# Mutational analysis of a minibinder against a bacterial DUF309 domain-containing protein

The target was a DUF309 domain-containing protein from bacteria.

Target sequence: MEHPEPPRYTDRPFPAYRFLPFQDDPERPHPRNDPAGHSYQEKDEHLPPFVADAWRECGPYLYGVDLFNYGYWWEAHEAFEAVWMVAGQKATRQGRFLQGLIQLAAAQLKRVMGAQRGAEFLTGAGCEKLSEVDGVYLGIDVAALVGDAKLCFAEDCGEFPSIELRF

Starting binder sequence: MTEEEKELIEELREFGPDEAEKAERLFKKFVRIYKKADPETRKRLLRRADILAIIDKDFERLLKKFKKYLKR

In silico complex, binder last:
Amino acid sequence: MEHPEPPRYTDRPFPAYRFLPFQDDPERPHPRNDPAGHSYQEKDEHLPPFVADAWRECGPYLYGVDLFNYGYWWEAHEAFEAVWMVAGQKATRQGRFLQGLIQLAAAQLKRVMGAQRGAEFLTGAGCEKLSEVDGVYLGIDVAALVGDAKLCFAEDCGEFPSIELRF
Amino acid sequence: MTEEEKELIEELREFGPDEAEKAERLFKKFVRIYKKADPETRKRLLRRADILAIIDKDFERLLKKFKKYLKR
């Protein structure tokens, strides 16, 4: 089923391909192991601390949302992980929220890989973490995203959740 | 970092295995290398292990047991 393209929140170009782990596809090499990969020779970058109230200023967060919405779920989970590392990890509200986003991105990868039990677990765990907050958080209407994620998983119709940011 | 430590970092970055046996093999490798690593490398390995534990339930279980053991 086709849907309108989601909005972009950054001008940063997408990677050349959507990586699917555990696939033996020579046209989609692991992004860190092949000169054509978009992470080849990439160093671990140290981001400045993530400040929840300034999420609108965090390019890596906004890019993670773009990646998520356009089906680059491997890349999205890596982007959110980088932000998570400087957001206080599981010790803070924003860190646990980012864990929820990471889990939803990973759930979509598990779905396309046919790993149903893993996808089910990650969808549930992600939605639980997102639901620790009510209303709009980091620009996200939590109930809308959680509802969308649960519906997309339950319908098994090939549709995927998307994130709409409210600035 | 040694080449073995670099290899482990990359393995921990891979999207988690679907199998408990693969998670256990990776975890055993992590423990072996972690115990030999200097303090700065240990911090880096643990951060990557913590990230993998977000997305791999079997690895998370093993890592939690290891962390409890370290506190004894």

All structures and outcomes reported here were predicted computationally, and none was tested by experiment.

## Helix 3 and the surface around target W84

The first design carried I54A. In binder helix 3, I54 lay against target W84, Q99, I102 and Q103, with a backbone hydrogen bond to Q103. Of the two, the starting design was predicted to be by far the better binder, and it remained the incumbent. The variant could not be placed reliably on the target, probably because alanine left much of this partly hydrophobic site unfilled.

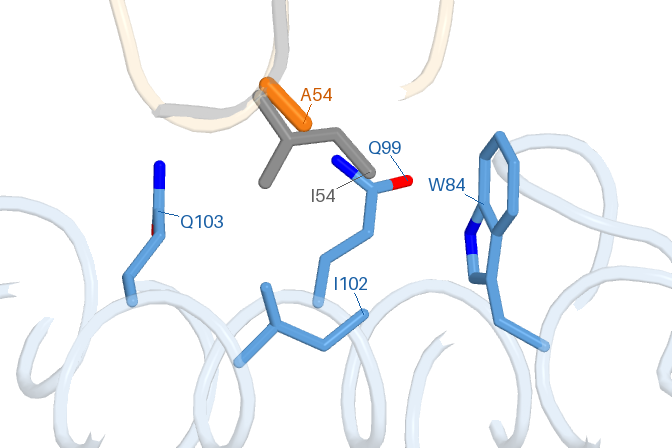
I54A, overlaid on the earlier design's pose beside target W84, Q99, I102 and Q103, with the old side chain gray, the new one orange and target residues blue. These views use one predicted model apiece and draw its polar contacts as dashes; some don't hold up in repeat predictions, and the text doesn't count them.

E10P+I54A paired the same truncation with a change in helix 1, where E10 grazed target R32. Relative to the incumbent, the pair made the predicted interaction far weaker. Again no dependable pose emerged. Proline can disrupt a helix, but I54A alone sufficed for such a loss.

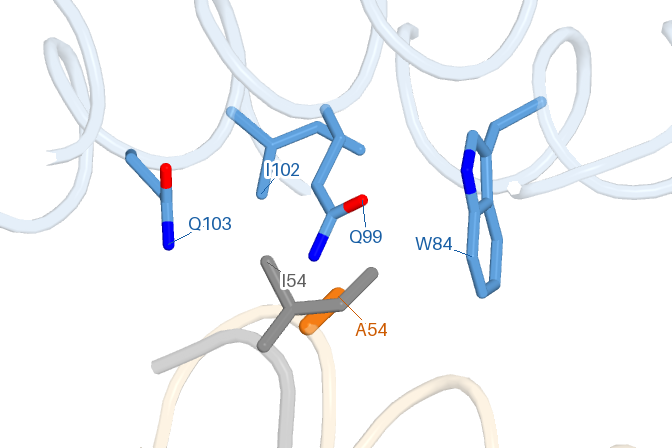
I54A with target W84, Q99, I102 and Q103.

I51M+I54A also altered I51, a turn earlier in helix 3, which rested on target E81, W84 and M85. As a result, predicted affinity fell sharply. The binding mode remained uncertain, so the longer methionine evidently did not compensate for the shortened residue 54.

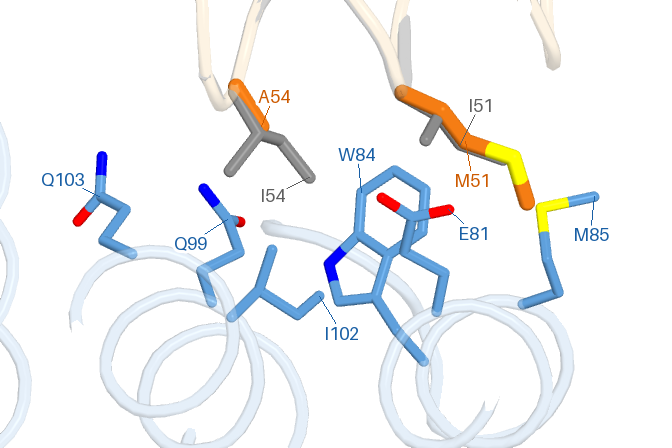
I51M+I54A, overlaid on the earlier design's pose, with target E81, W84, M85, Q99, I102 and Q103.

## Helices 1, 3 and 4 across the interface

In E14S+K57P, E14 of helix 1 had brushed target H30 and W74, while K57 of helix 4 had leaned on target F121. The variant was predicted to be the better binder and became the incumbent. Both new residues kept the same partners, and binder F15 lost contact with target F22, so the contacts did not explain the gain. Proline may suit an aromatic neighbour near the start of a helix, but neither mutation was tested alone.

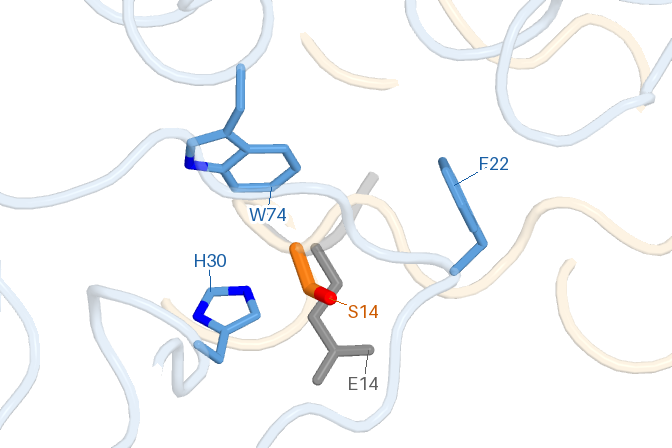
E14S with target F22, H30 and W74.

I54F+E60S changed the isoleucine seated on target W84, Q99, I102 and Q103, and a helix 4 glutamate that skimmed target F121. The pair made the modelled interaction far weaker than the incumbent's. No reliable pose was obtained. A rigid ring may not fit the isoleucine's site, although E60S could have contributed.

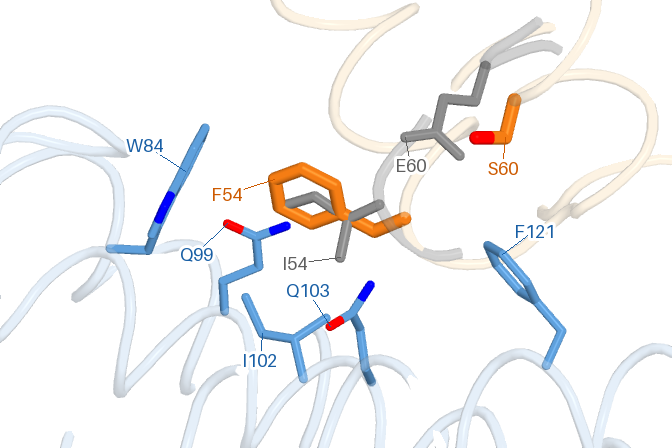
I54F+E60S with target W84, Q99, I102, Q103 and F121.

I55L replaced a helix 3 residue that sat against target A106. Predicted affinity held about level, and the incumbent was retained. Leucine made only glancing contacts with target H77, E81, I102, A106 and L122, suggesting that a similarly sized hydrophobic side chain could serve despite its different branching.

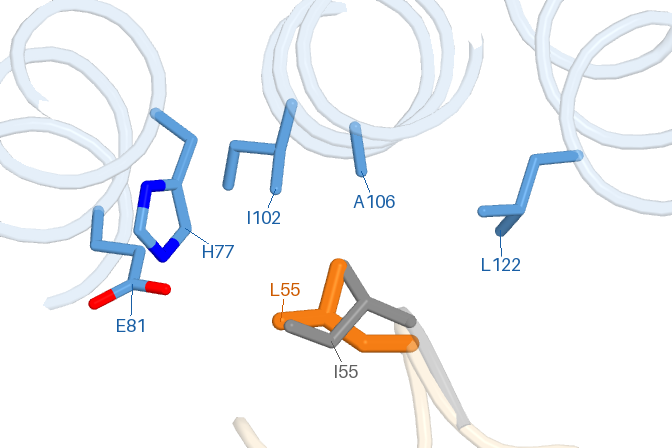
I55L with target H77, E81, I102, A106 and L122.

I51A shortened the side chain resting on target E81, W84 and M85. Of the two, the variant was predicted to bind far better, and it became the incumbent. Alanine kept E81 and W84 but released M85. Elsewhere, binder D18 gained contact with target F22, and binder R44 lost its salt bridge to target D44. The smaller residue may have relieved crowding and let the helix settle.

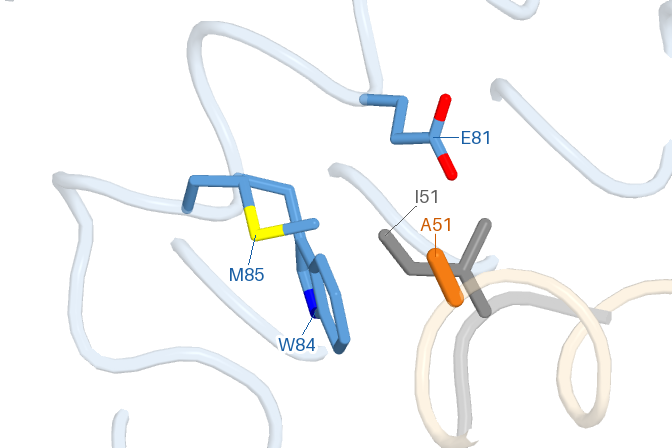
I51A with target E81, W84 and M85.

## The target loops and the adjoining helical face

R13Y+I54M changed I54 together with R13 of helix 1, which formed a salt bridge with target D44 and lay against the like-charged target R32. The predicted interaction became far weaker. Tyrosine kept R32 but lost the bridge, while methionine kept the backbone bond to Q103 but packed only against W84, Q99 and I102. Binder R44 replaced binder R48 as a partner of D44. Either the lost charge or the altered packing could have been responsible.

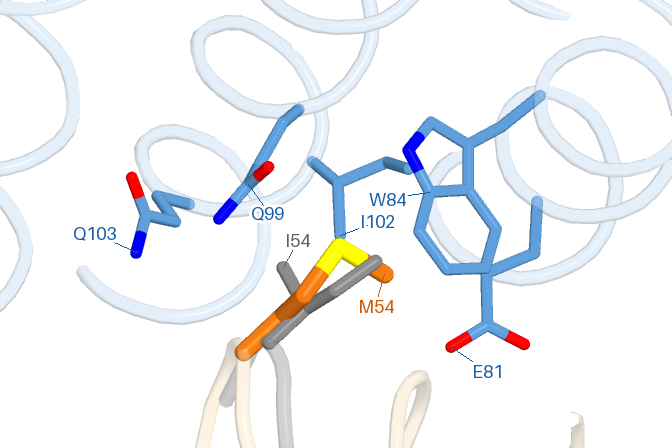
I54M with target E81, W84, Q99, I102 and Q103.

S14N altered a serine that by then hydrogen-bonded to target N33. Predicted affinity was essentially unchanged, and serine was kept. Asparagine bonded to both N33 and H30 and rested against the latter, so additional polar contacts brought no evident benefit, perhaps because they merely replaced bonds to water.

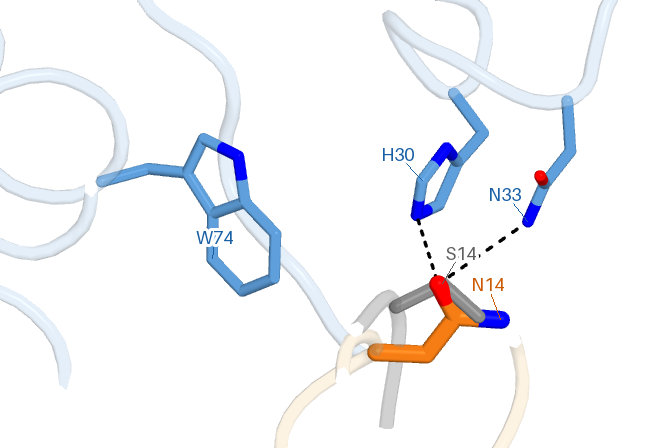
S14N with target H30, N33 and W74.

R13L exchanged only the arginine that touched target R32 and paired with target D44. The incumbent was the better predicted binder. Leucine still lay against R32 but could not form the salt bridge, which apparently outweighed any repulsion between the arginines.

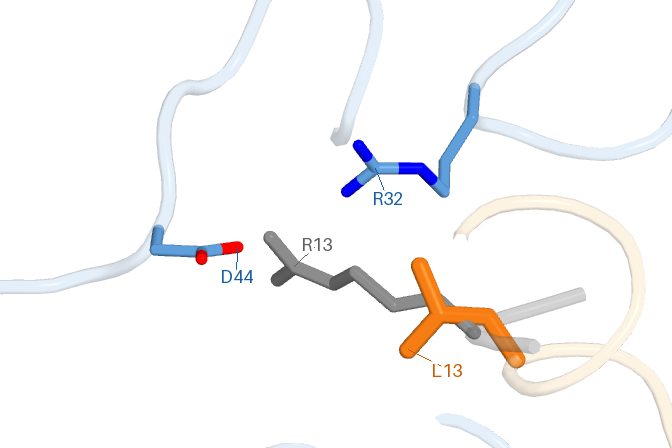
R13L with target R32 and D44.

R13P+K67R replaced that arginine and also K67 of helix 4, which stood near the like-charged target K90. Relative to the incumbent, the modelled interaction was far weaker. P13 only grazed target H77, and R67 had no persistent partner. Binder R44 regained its bridge to target D44 without rescuing the design. The lost R13 contacts and a distorted helix were plausible causes, though K67R was not isolated.

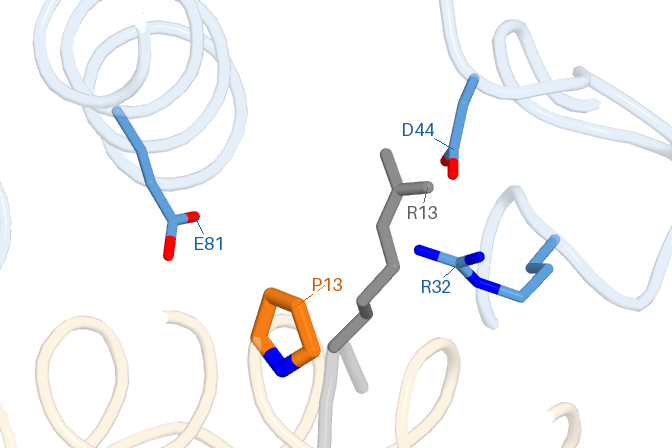
R13P with target R32, D44 and E81.

P17K+D50E changed a binder loop proline that brushed target F22 and a helix 3 aspartate that lightly touched target W84 and Q89. Predicted affinity increased, and this design became the incumbent. K17 skimmed target P21, F22 and D24, and E50 skimmed W84 and K90. Binder S14 gained a backbone hydrogen bond to target H30, and binder I55 reached target H77. Each new side chain lay near an opposite charge, which may have helped, but their contributions could not be separated.

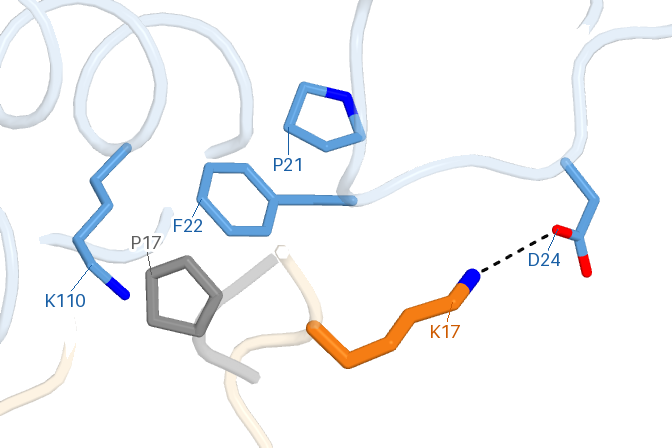
P17K with target P21, F22, D24 and K110.

## Binder positions 13, 50 and 55

I55T replaced the isoleucine now lying against target H77 and A106. The incumbent was predicted to bind better. Threonine kept only A106, and binder S14 lost its contacts with target H30 and N33, although binder G16 and K17 engaged target K110 and F22, respectively. Since leucine had been tolerated, the smaller size and polar hydroxyl probably accounted for the loss.

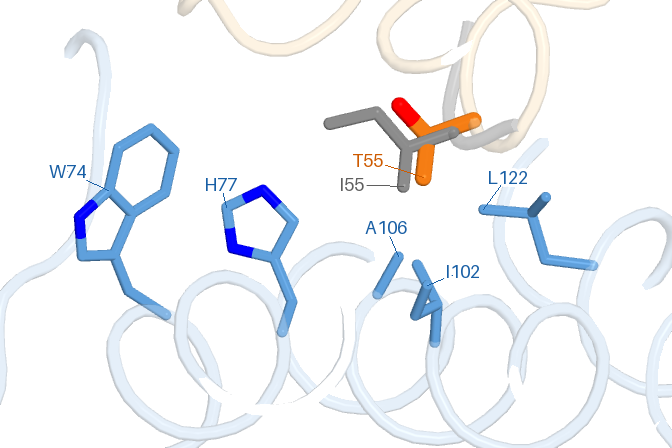
I55T with target W74, H77, I102, A106 and L122.

A20P+I55T added a mutation in helix 2, where A20 had no lasting target contact. The pair made the predicted interaction weaker. P20 likewise found no partner, and the H77 and binder S14 contacts disappeared again, while binder F15 settled against target P21, F22 and W74. The result resembled that of I55T alone.

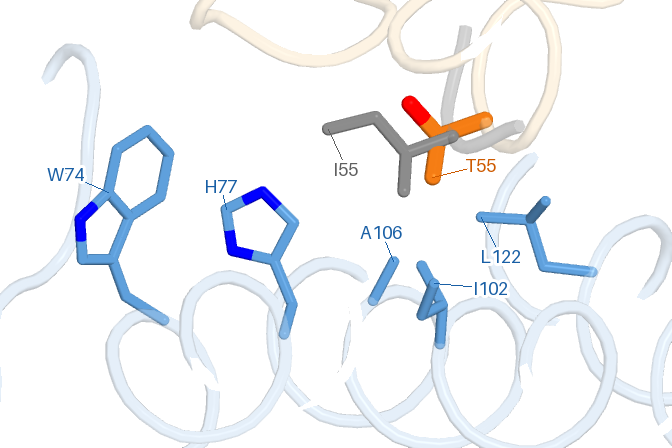
I55T with target W74, H77, I102, A106 and L122.

R13F+E50Q removed the charges from the arginine contacting target R32 and D44 and the glutamate grazing target W84 and K90. Predicted affinity decreased greatly. F13 retained only R32, and Q50 brushed W84 and Q89. Binder S14 lost its loop contacts, while binder F15 met target P21, W74 and A106. The missing salt bridge probably mattered, as with R13L, but E50Q may have added to the loss.

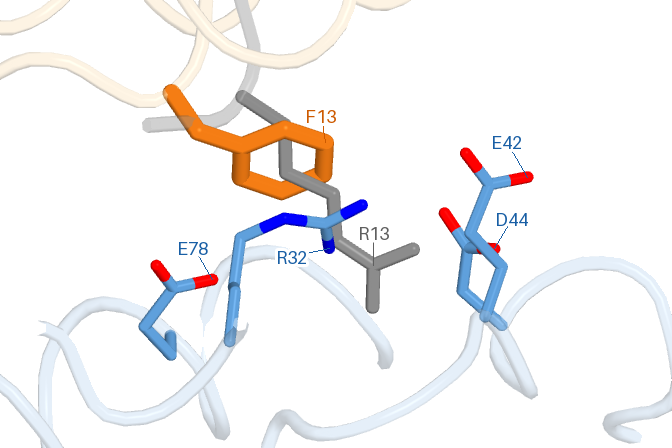
R13F with target R32, E42, D44 and E78.

E50R+I55T reversed the charge near target W84 and K90 and replaced the isoleucine touching target H77 and A106. Of the two designs, the incumbent was the stronger predicted binder. R50 grazed W84 and Q89, T55 kept only A106, and binder S14 again disengaged, while binder F15 gained target W74, L109 and K110. Because I55T alone behaved similarly, the effect of the charge reversal remained unclear.

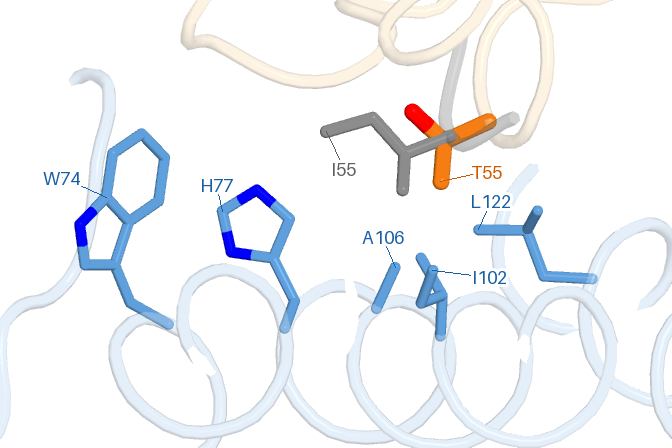
I55T with target W74, H77, I102, A106 and L122.

## Requirements of the target surface

The best design carried E14S+P17K+D50E+I51A+K57P. It had a confidently modelled interface and was predicted to bind far better than the starting design.

Final binder sequence: MTEEEKELIEELRSFGKDEAEKAERLFKKFVRIYKKADPETRKRLLRRAEALAIIDPDFERLLKKFKKYLKR

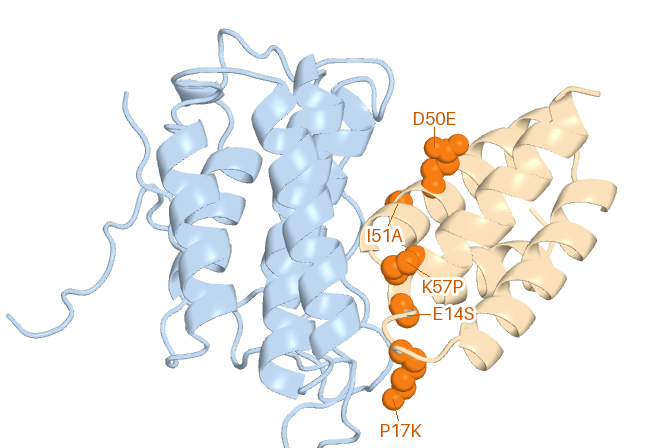
The final complex, with the target pale blue, the binder pale orange and side chains that differ from the start shown as orange spheres.

The predictions favored an interface centred on helix 3, with isoleucine at binder position 54 against target W84, Q99, I102 and Q103, a small residue at 51 beside target E81 and W84, and isoleucine or leucine at 55 near target A106. They also favored arginine at 13, paired with target D44. Serine or asparagine suited position 14 beside target H30 and N33, while K17, E50 and P57 were supported only as members of paired mutations. Salt bridges from binder E10, D18 and R48 to target R32, K110 and E81, respectively, completed the model, though their value was not isolated.

The predictions argued against alanine at 54, the bulk of isoleucine at 51, threonine at 55 and loss of the charge at 13. Phenylalanine and methionine at 54 also warranted caution, although each was tried only alongside another mutation.